# Editing a minibinder against a DUF3795 domain protein

The target is a DUF3795 domain-containing protein from Thermotogota.

Target sequence: MEELGFCGIDCTVCPAYQATIRNDAAMREKTAAEWTKMFGNDFEMEDIVCYGCQEREKPVFGYCDKCRVRLCALERGVLTCAECSDYVCEKLAEFYEQVPQEKARMDKRHEVFLRSQRPE

Starting binder: GPASSAEEEELFEAAREVMEEARRLDPGVLDGPAFEFFILYHMMRSAYNQGDLEEARRYVERMEALLRRLAQ

Here is the predicted structure of the unmutated complex.
């Protein structure tokens, strides 16, 4: 099952999401150690928590709290960025240069959205 | 994984070196507008965990391209 972020990233591939949904302390500890080495921050097990990009009340990982795309989508109240009238905005365009497969998925979703908006 | 130990080491070391250089150029980069490094790393690791080493290398290449833009 996919759990898409607002930009189309699949949250289910993220170890913070998986450790959180599974309540897997060993995975959380391993992830904290790996991310500390990779990103140079001191992550503790308590930092490795994320209920998914679209979550509004439960915790998300700290990088997700700062994500411009997520903050914009939350403010606009869209289901995903594919259901935004400004798709593809500048924020998304820059990001999608790096993740073309995710853009392709979201382009299809946006096409469906546009069709649902046409009067019949 | 199915990659040789040397290929695995090269892949992850290349990613780590990109992150290290990005932080040297802009100490707040991994917390700010260049958040894409974090996402690209996760996409790389996901591809690697699924055994798709070619896709994992493409994500490292994208991280390197992003680093070059940051350095300009």
């Amino acid at each position: 099952m996919e759990e898409l972020g607002f930009c189309g990233i699949d949250c289910t591939v993220c170890p913070a999401y998986q450790a959180t949904i599974r309540n897997d302390a060993a995975m959380r500890e391993k992830t904290a150690a790996e991310w500390t080495k990779m990103f140079g921050n001191d992550f503790e097990m308590e930092d490795i928590v994320c209920y998914g990009c679209q979550e509004r009340e439960k915790p998300v990982f700290g990088y997700c709290d700062k994500c411009r795309v997520r903050l914009c989508a939350l403010e606009r109240g869209v289901l995903t960025c594919a259901e935004c009238s400004d798709y593809v905005c500048e924020k998304l365009a820059e990001f999608y240069e790096q993740v073309p497969q995710e853009k392709a998925r979201m382009d299809k979703r946006h096409e469906v959205f546009l069709r649902s908006q046409r009067p019949e | 994984g199915p990659a040789s130990s040397a290929e695995e080491e090269e892949l992850f070391e290349a990613a780590r070196e990109v992150m290290e250089e990005a932080r040297r150029l802009d100490p707040g980069v991994l917390d700010g507008p260049a958040f894409e490094f974090f996402i690209l790393y996760h996409m790389m690791r996901s591809a690697y965990n699924q055994g798709d080493l070619e896709e994992a290398r493409r994500y490292v290449e994208r991280m390197e391209a992003l680093l070059r833009r940051l350095a300009q």

All structures and binding effects here come from computation, not measurement.

## Helix 1 and the target's aromatic patch

The first design, p.Arg16Trp + p.Phe38Met, edits the starting binder, our initial reference. Binder Arg16 lies against target Met38, and binder Phe38 against target Trp35, Phe39, Phe61 and Tyr63. The interface is predicted to be worse than the reference's. No reliable pose emerges; losing a ring among aromatic neighbours may matter, though either edit could be responsible.

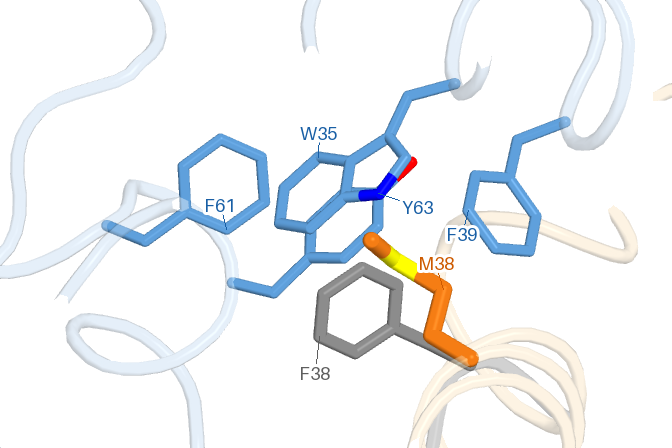
p.Phe38Met beside target Trp35, Phe39, Phe61 and Tyr63, with the old side chain gray, the new one orange and target residues blue. Each close-up shows one of several predicted models, with close polar atoms joined by dashes; the description keeps to bonds found in a majority of the models.

In p.Phe12Met + p.Arg45Ala, the original Phe12 grazes target Met38 and Arg45 forms a salt bridge with target Glu34. The predicted effect on affinity is detrimental. The binder's placement becomes uncertain, and alanine's inability to pair with glutamate is one possible cause.

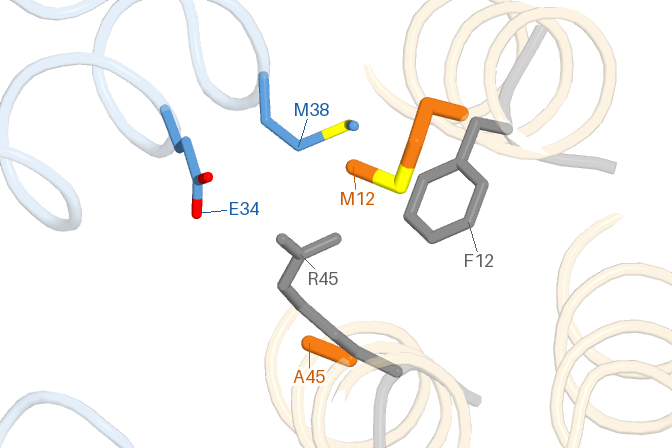
p.Phe12Met + p.Arg45Ala with target Glu34 and Met38.

The single edit p.Phe38Tyr adds a hydroxyl to the ring that meets the target's four aromatics. Modelled with the target, this variant seems a weaker binder. It finds no dependable pose, suggesting that the patch has little room or no partner for a polar tip.

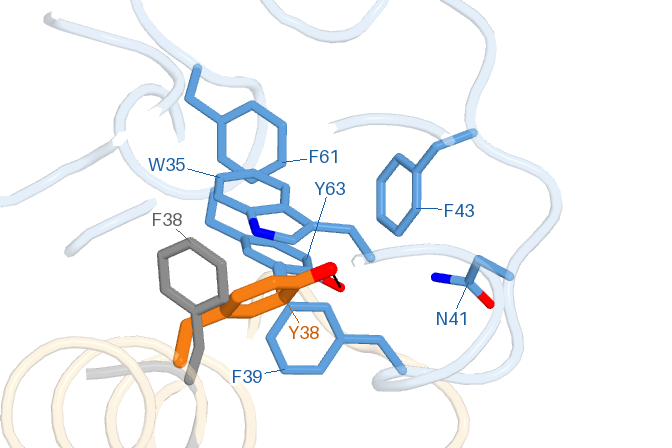
p.Phe38Tyr among target Trp35, Phe39, Phe61 and Tyr63.

With p.Arg23Glu + p.Glu55Leu, two hydrogen bonders change: Arg23 bonds to the backbone of target Phe39, and Glu55 to target Gln101. The interface is likely worse than the reference's. The model cannot dock it convincingly, perhaps because glutamate cannot donate a hydrogen bond as arginine does, although the edits are not separated.

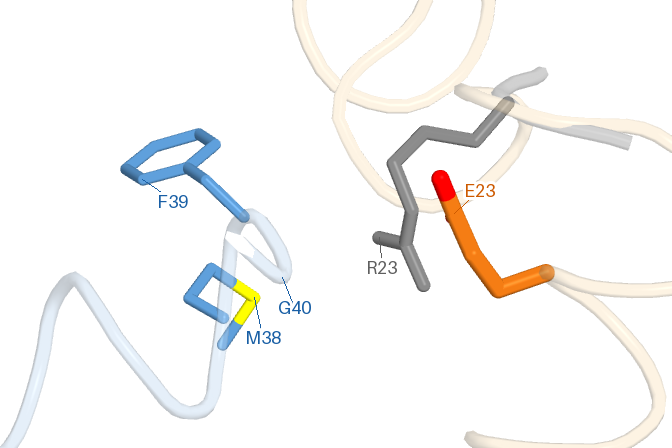
p.Arg23Glu, laid onto the earlier design's pose, near target Met38, Phe39 and Gly40.

## Helix 2 and the loop before it

The edit p.Ser46Ala removes the hydroxyl from a residue resting on target Val13. No real effect on affinity is expected. Alanine keeps the contact, so the hydroxyl seems dispensable. The starting binder remains the reference.

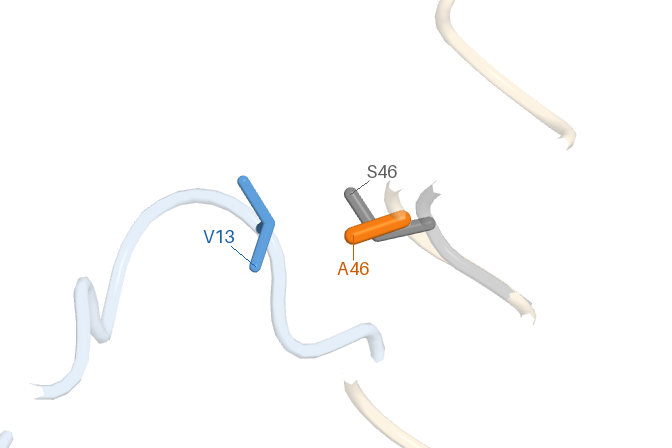
p.Ser46Ala beside target Val13.

In p.Asp31Tyr + p.Phe35Tyr, the loop's Asp31 only brushes target Asn41, Tyr63 and Lys66, while Phe35 lies on target Tyr63 and Cys67. The modelled variant appears to bind more weakly. Its pose is too uncertain to read, but two tyrosines may crowd this loop.

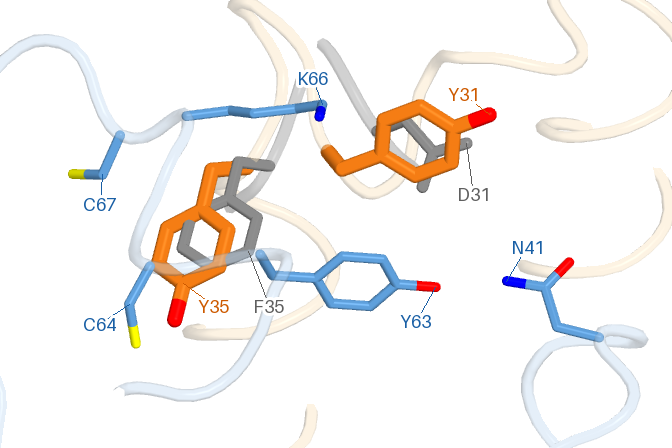
p.Asp31Tyr + p.Phe35Tyr near target Asn41, Tyr63, Lys66 and Cys67.

Next, p.Phe38Tyr + p.His42Phe changes both the ring in the aromatic patch and His42, which contacts target Pro15 and Trp35. The predicted interface is poorer than the reference's. Again no trustworthy pose forms. Because p.Phe38Tyr does this alone, we learn little about phenylalanine at binder position 42.

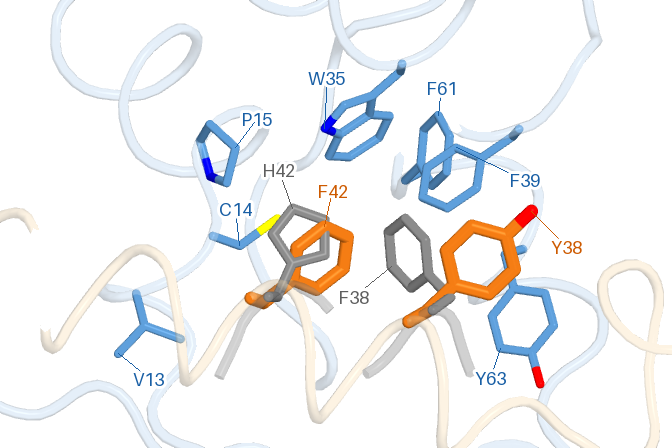
p.Phe38Tyr + p.His42Phe with target Pro15, Trp35, Phe39, Phe61 and Tyr63.

The edit p.His42Ile replaces that same histidine, against target Pro15 and Trp35, on its own. The predicted effect on affinity is strongly beneficial, and this becomes the reference. Ile42 packs against target Val13, Cys14 and Trp35, where a compact, branched hydrocarbon probably fits better than a polar ring. Binder Ala15 also reaches target Met38, while contacts with target Pro100 and Gln101 drop away, as does binder Ser46's with target Val13.

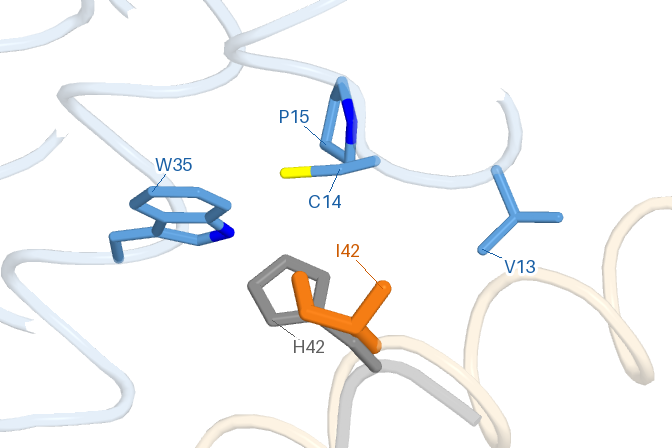
p.His42Ile among target Val13, Cys14, Pro15 and Trp35.

## The loop and the target's acidic edge

On helix 3, p.Arg69Lys alters a residue salt-bridged to target Glu97. In the modelled complex, the variant seems no different as a binder. Lysine keeps the bridge, suggesting that either positive group serves. The reference keeps arginine.

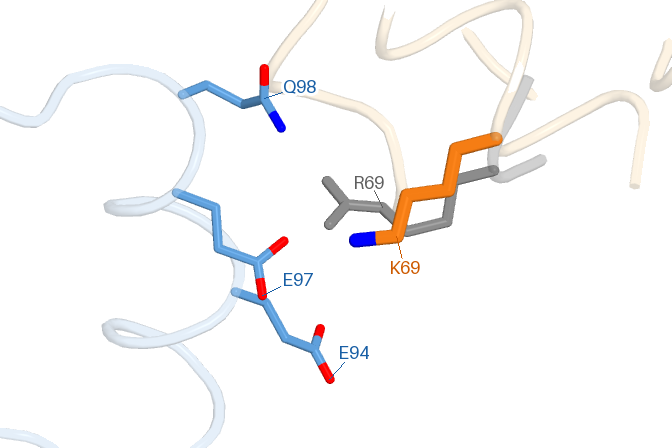
p.Arg69Lys near target Glu94, Glu97 and Gln98.

In p.Phe35Pro + p.Glu36Arg, the outgoing Phe35 touches target Tyr63, Cys64 and Cys67, and Glu36 touches target Phe95. The interface is likely better than the reference's, and both edits are carried forward. Pro35 retains only target Cys67, while Arg36 meets target Gln98 and forms a salt bridge with target Glu94. Binder Asp31 now pairs with target Lys66, binder Pro33 makes a backbone-to-backbone hydrogen bond with target Arg68, and binder Phe12 settles on target Met38. Proline may shape the loop, and arginine may suit the acidic surface; neither is tested alone.

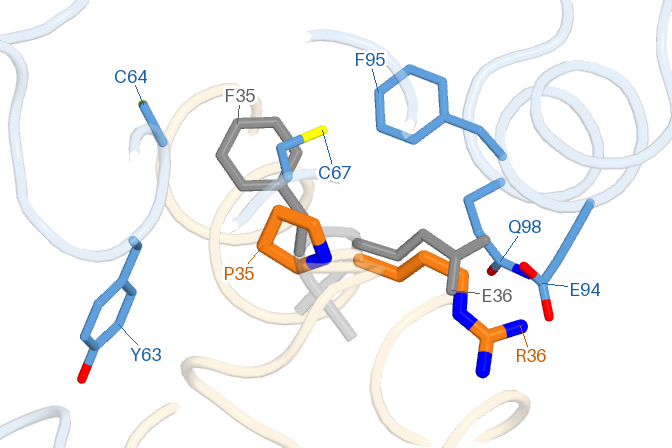
p.Phe35Pro + p.Glu36Arg with target Tyr63, Cys67, Glu94, Phe95 and Gln98.

The edit p.Arg69Glu reverses the charge that pairs with target Glu97. Its expected effect on affinity is detrimental. Two carboxylates now sit close together, and binder Phe12, Ala15 and Tyr41 also lose packing contacts. Repulsion is the likely reason, consistent with lysine being tolerated.

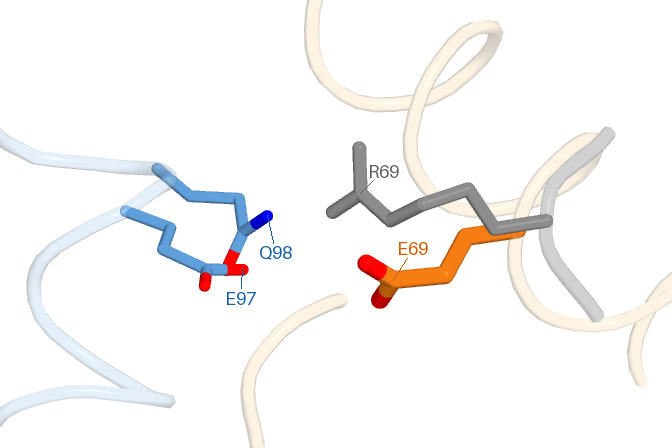
p.Arg69Glu beside target Glu97 and Gln98.

## Helix 1, the loop and the hydrophobic centre

For p.Ala15Ser + p.Ala34Asn, Ala15 starts against target Met38, and Ala34 has no consistent partner. The modelled variant is seemingly a stronger binder and becomes the reference. Ser15 keeps its contact, and Asn34 just skims target Arg68 and Glu94, while binder Arg16 leaves target Lys37 and binder Tyr41 leaves target Trp35. These contacts do not explain the gain.

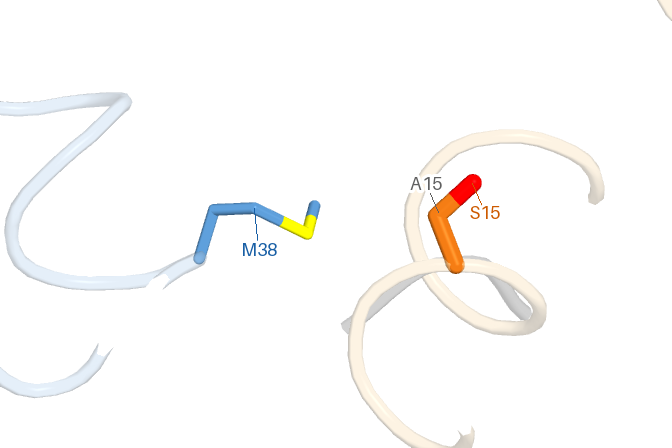
p.Ala15Ser beside target Met38.

The design p.Pro35Phe + p.Phe38Leu changes the proline on target Cys67 and the ring in the aromatic patch. Its interface is predicted to be far worse than the reference's. Leu38 touches the same four aromatics, and Phe35 regains its former partners. The loop makes new hydrogen bonds to target Asn41 and Tyr63, but loses its salt bridge to target Lys66 and backbone bond to target Arg68. Binder Arg62's bond to target Gln98 also goes. A shifted loop, poorer filling by leucine, or both could outweigh the added contacts.

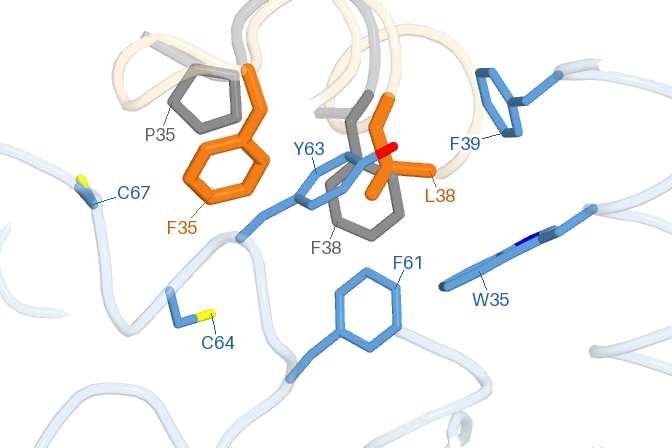
p.Pro35Phe + p.Phe38Leu with target Trp35, Phe39, Phe61, Tyr63 and Cys67.

In p.Pro35Asp + p.Ile42Trp, the same proline changes along with the isoleucine on target Val13, Cys14 and Trp35. The predicted effect on affinity is strongly detrimental. Asp35 scarcely reaches target Tyr63, and Trp42 trades target Trp35 for Ile9. The loop's links to target Lys66 and Arg68 vanish again, hinting that proline supports them, though tryptophan may also be too bulky.

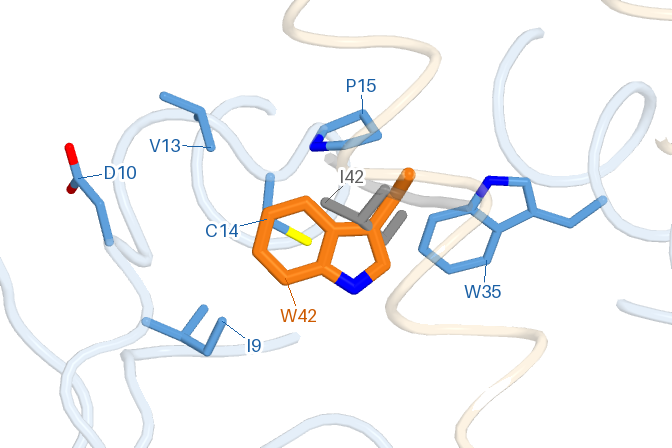
p.Ile42Trp near target Ile9, Val13, Cys14 and Trp35.

## Contacts around the rim

In p.Arg45Lys + p.Arg62Thr, Arg45 pairs with target Glu34, while Arg62 bonds to the backbone of target Gln98 and lies on target Pro100. The modelled variant seems to bind about as well as the reference, which stays. Lys45 preserves the salt bridge and Thr62 simply packs on target Gln98, so the lost hydrogen bond appears expendable.

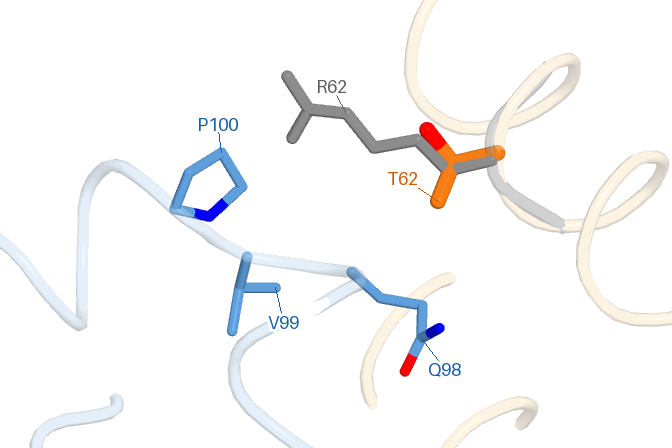
p.Arg62Thr beside target Gln98, Val99 and Pro100.

The pair p.Arg16Ala + p.Arg36His replaces arginines lying on target Met38 and on target Glu94 and Phe95, respectively. The interface is likely equal to the reference's, and neither edit is kept. Both replacements hold those contacts, while binder Tyr41 and Met43 pick up target Glu34 and Val99. Neither position seems to require arginine.

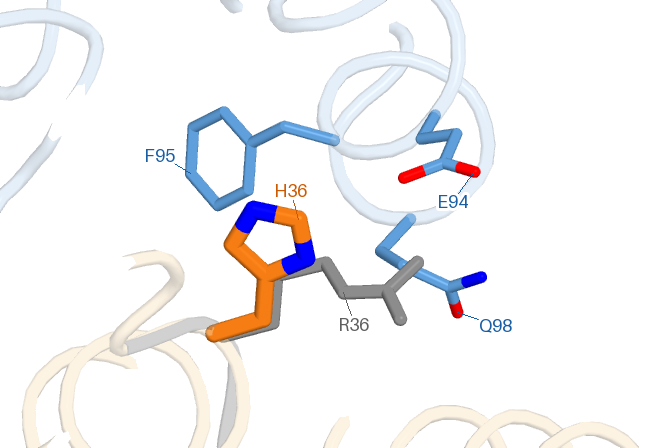
p.Arg36His with target Glu94, Phe95 and Gln98.

With p.Pro33Tyr + p.Arg45Met, the edits fall on the proline that packs and backbone-bonds with target Arg68, and on the partner of target Glu34. The expected effect on affinity is severely detrimental. Tyr33 finds no stable contact, and Met45 lies on target Trp35 and Phe39 with no salt bridge. Binder Asp31 and Arg36 lose contacts too. A disturbed loop and the missing charge are both plausible causes.

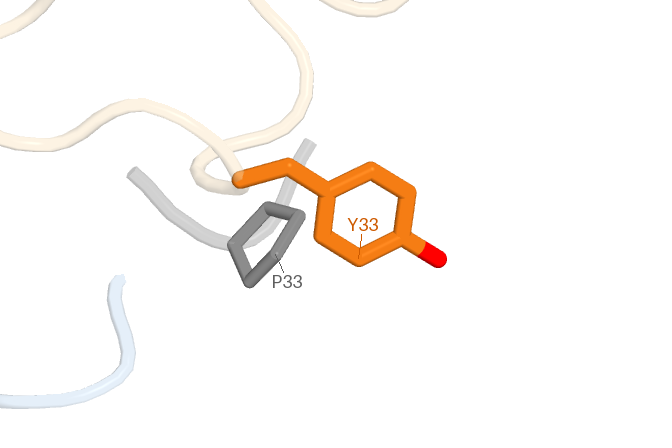
p.Pro33Tyr, with the old binder laid onto the new pose and no target residue close enough to draw.

The edit p.Leu66Tyr enlarges a helix 3 residue that only grazes target Gln98. Modelled in complex, the variant is seemingly no different as a binder and is not kept. Tyrosine remains just as peripheral, probably why little changes despite added packing by binder Tyr41 and Arg62.

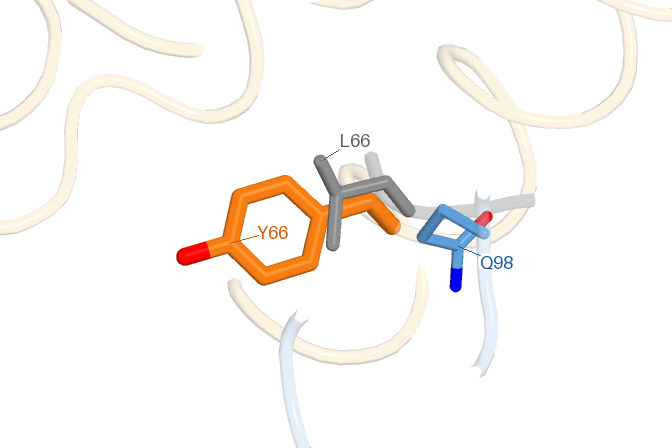
p.Leu66Tyr near target Gln98.

## What this target wants

The best design carries p.Ala15Ser + p.Ala34Asn + p.Phe35Pro + p.Glu36Arg + p.His42Ile. It has a confidently modelled interface and is predicted to bind far better than the start.

Final binder: GPASSAEEEELFEASREVMEEARRLDPGVLDGPNPRFFILYIMMRSAYNQGDLEEARRYVERMEALLRRLAQ

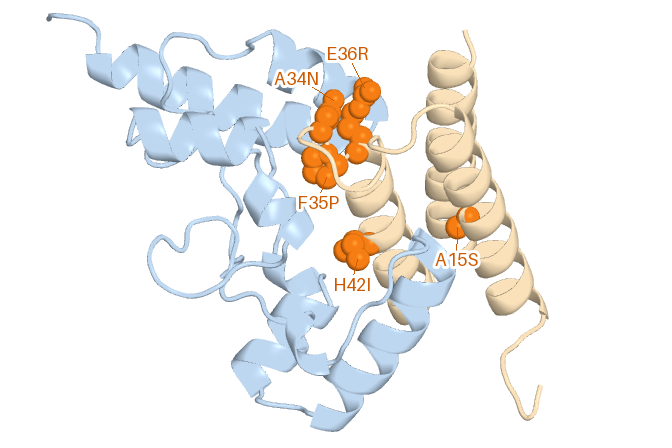
The final complex, with the target pale blue, the binder pale orange and side chains that differ from the start as orange spheres.

The predictions favor a closely fitted hydrophobic centre: binder Phe38 against target Trp35, Phe39, Phe61 and Tyr63, and binder Ile42 against target Val13, Cys14 and Trp35. Around it, helix 1 covers target Met38 and Phe39, with binder Arg23 bonding to the latter's backbone. Binder Ile39 and Met43, never edited, cover target Ile9.

In the loop, the predictions favor Pro33, Pro35 and Asp31, an arrangement that engages target Lys66, Cys67 and Arg68. They also favor arginine or lysine at binder positions 45 and 69, facing target Glu34 and Glu97. Binder positions 16, 36, 46, 62 and 66 each tolerate an alternative.

The clearest things to avoid are tyrosine at binder position 38 and a negative charge at 69. Paired edits also caution against other replacements for Phe38, a large ring at 42, an uncharged residue at 45 and removal of either of those loop prolines.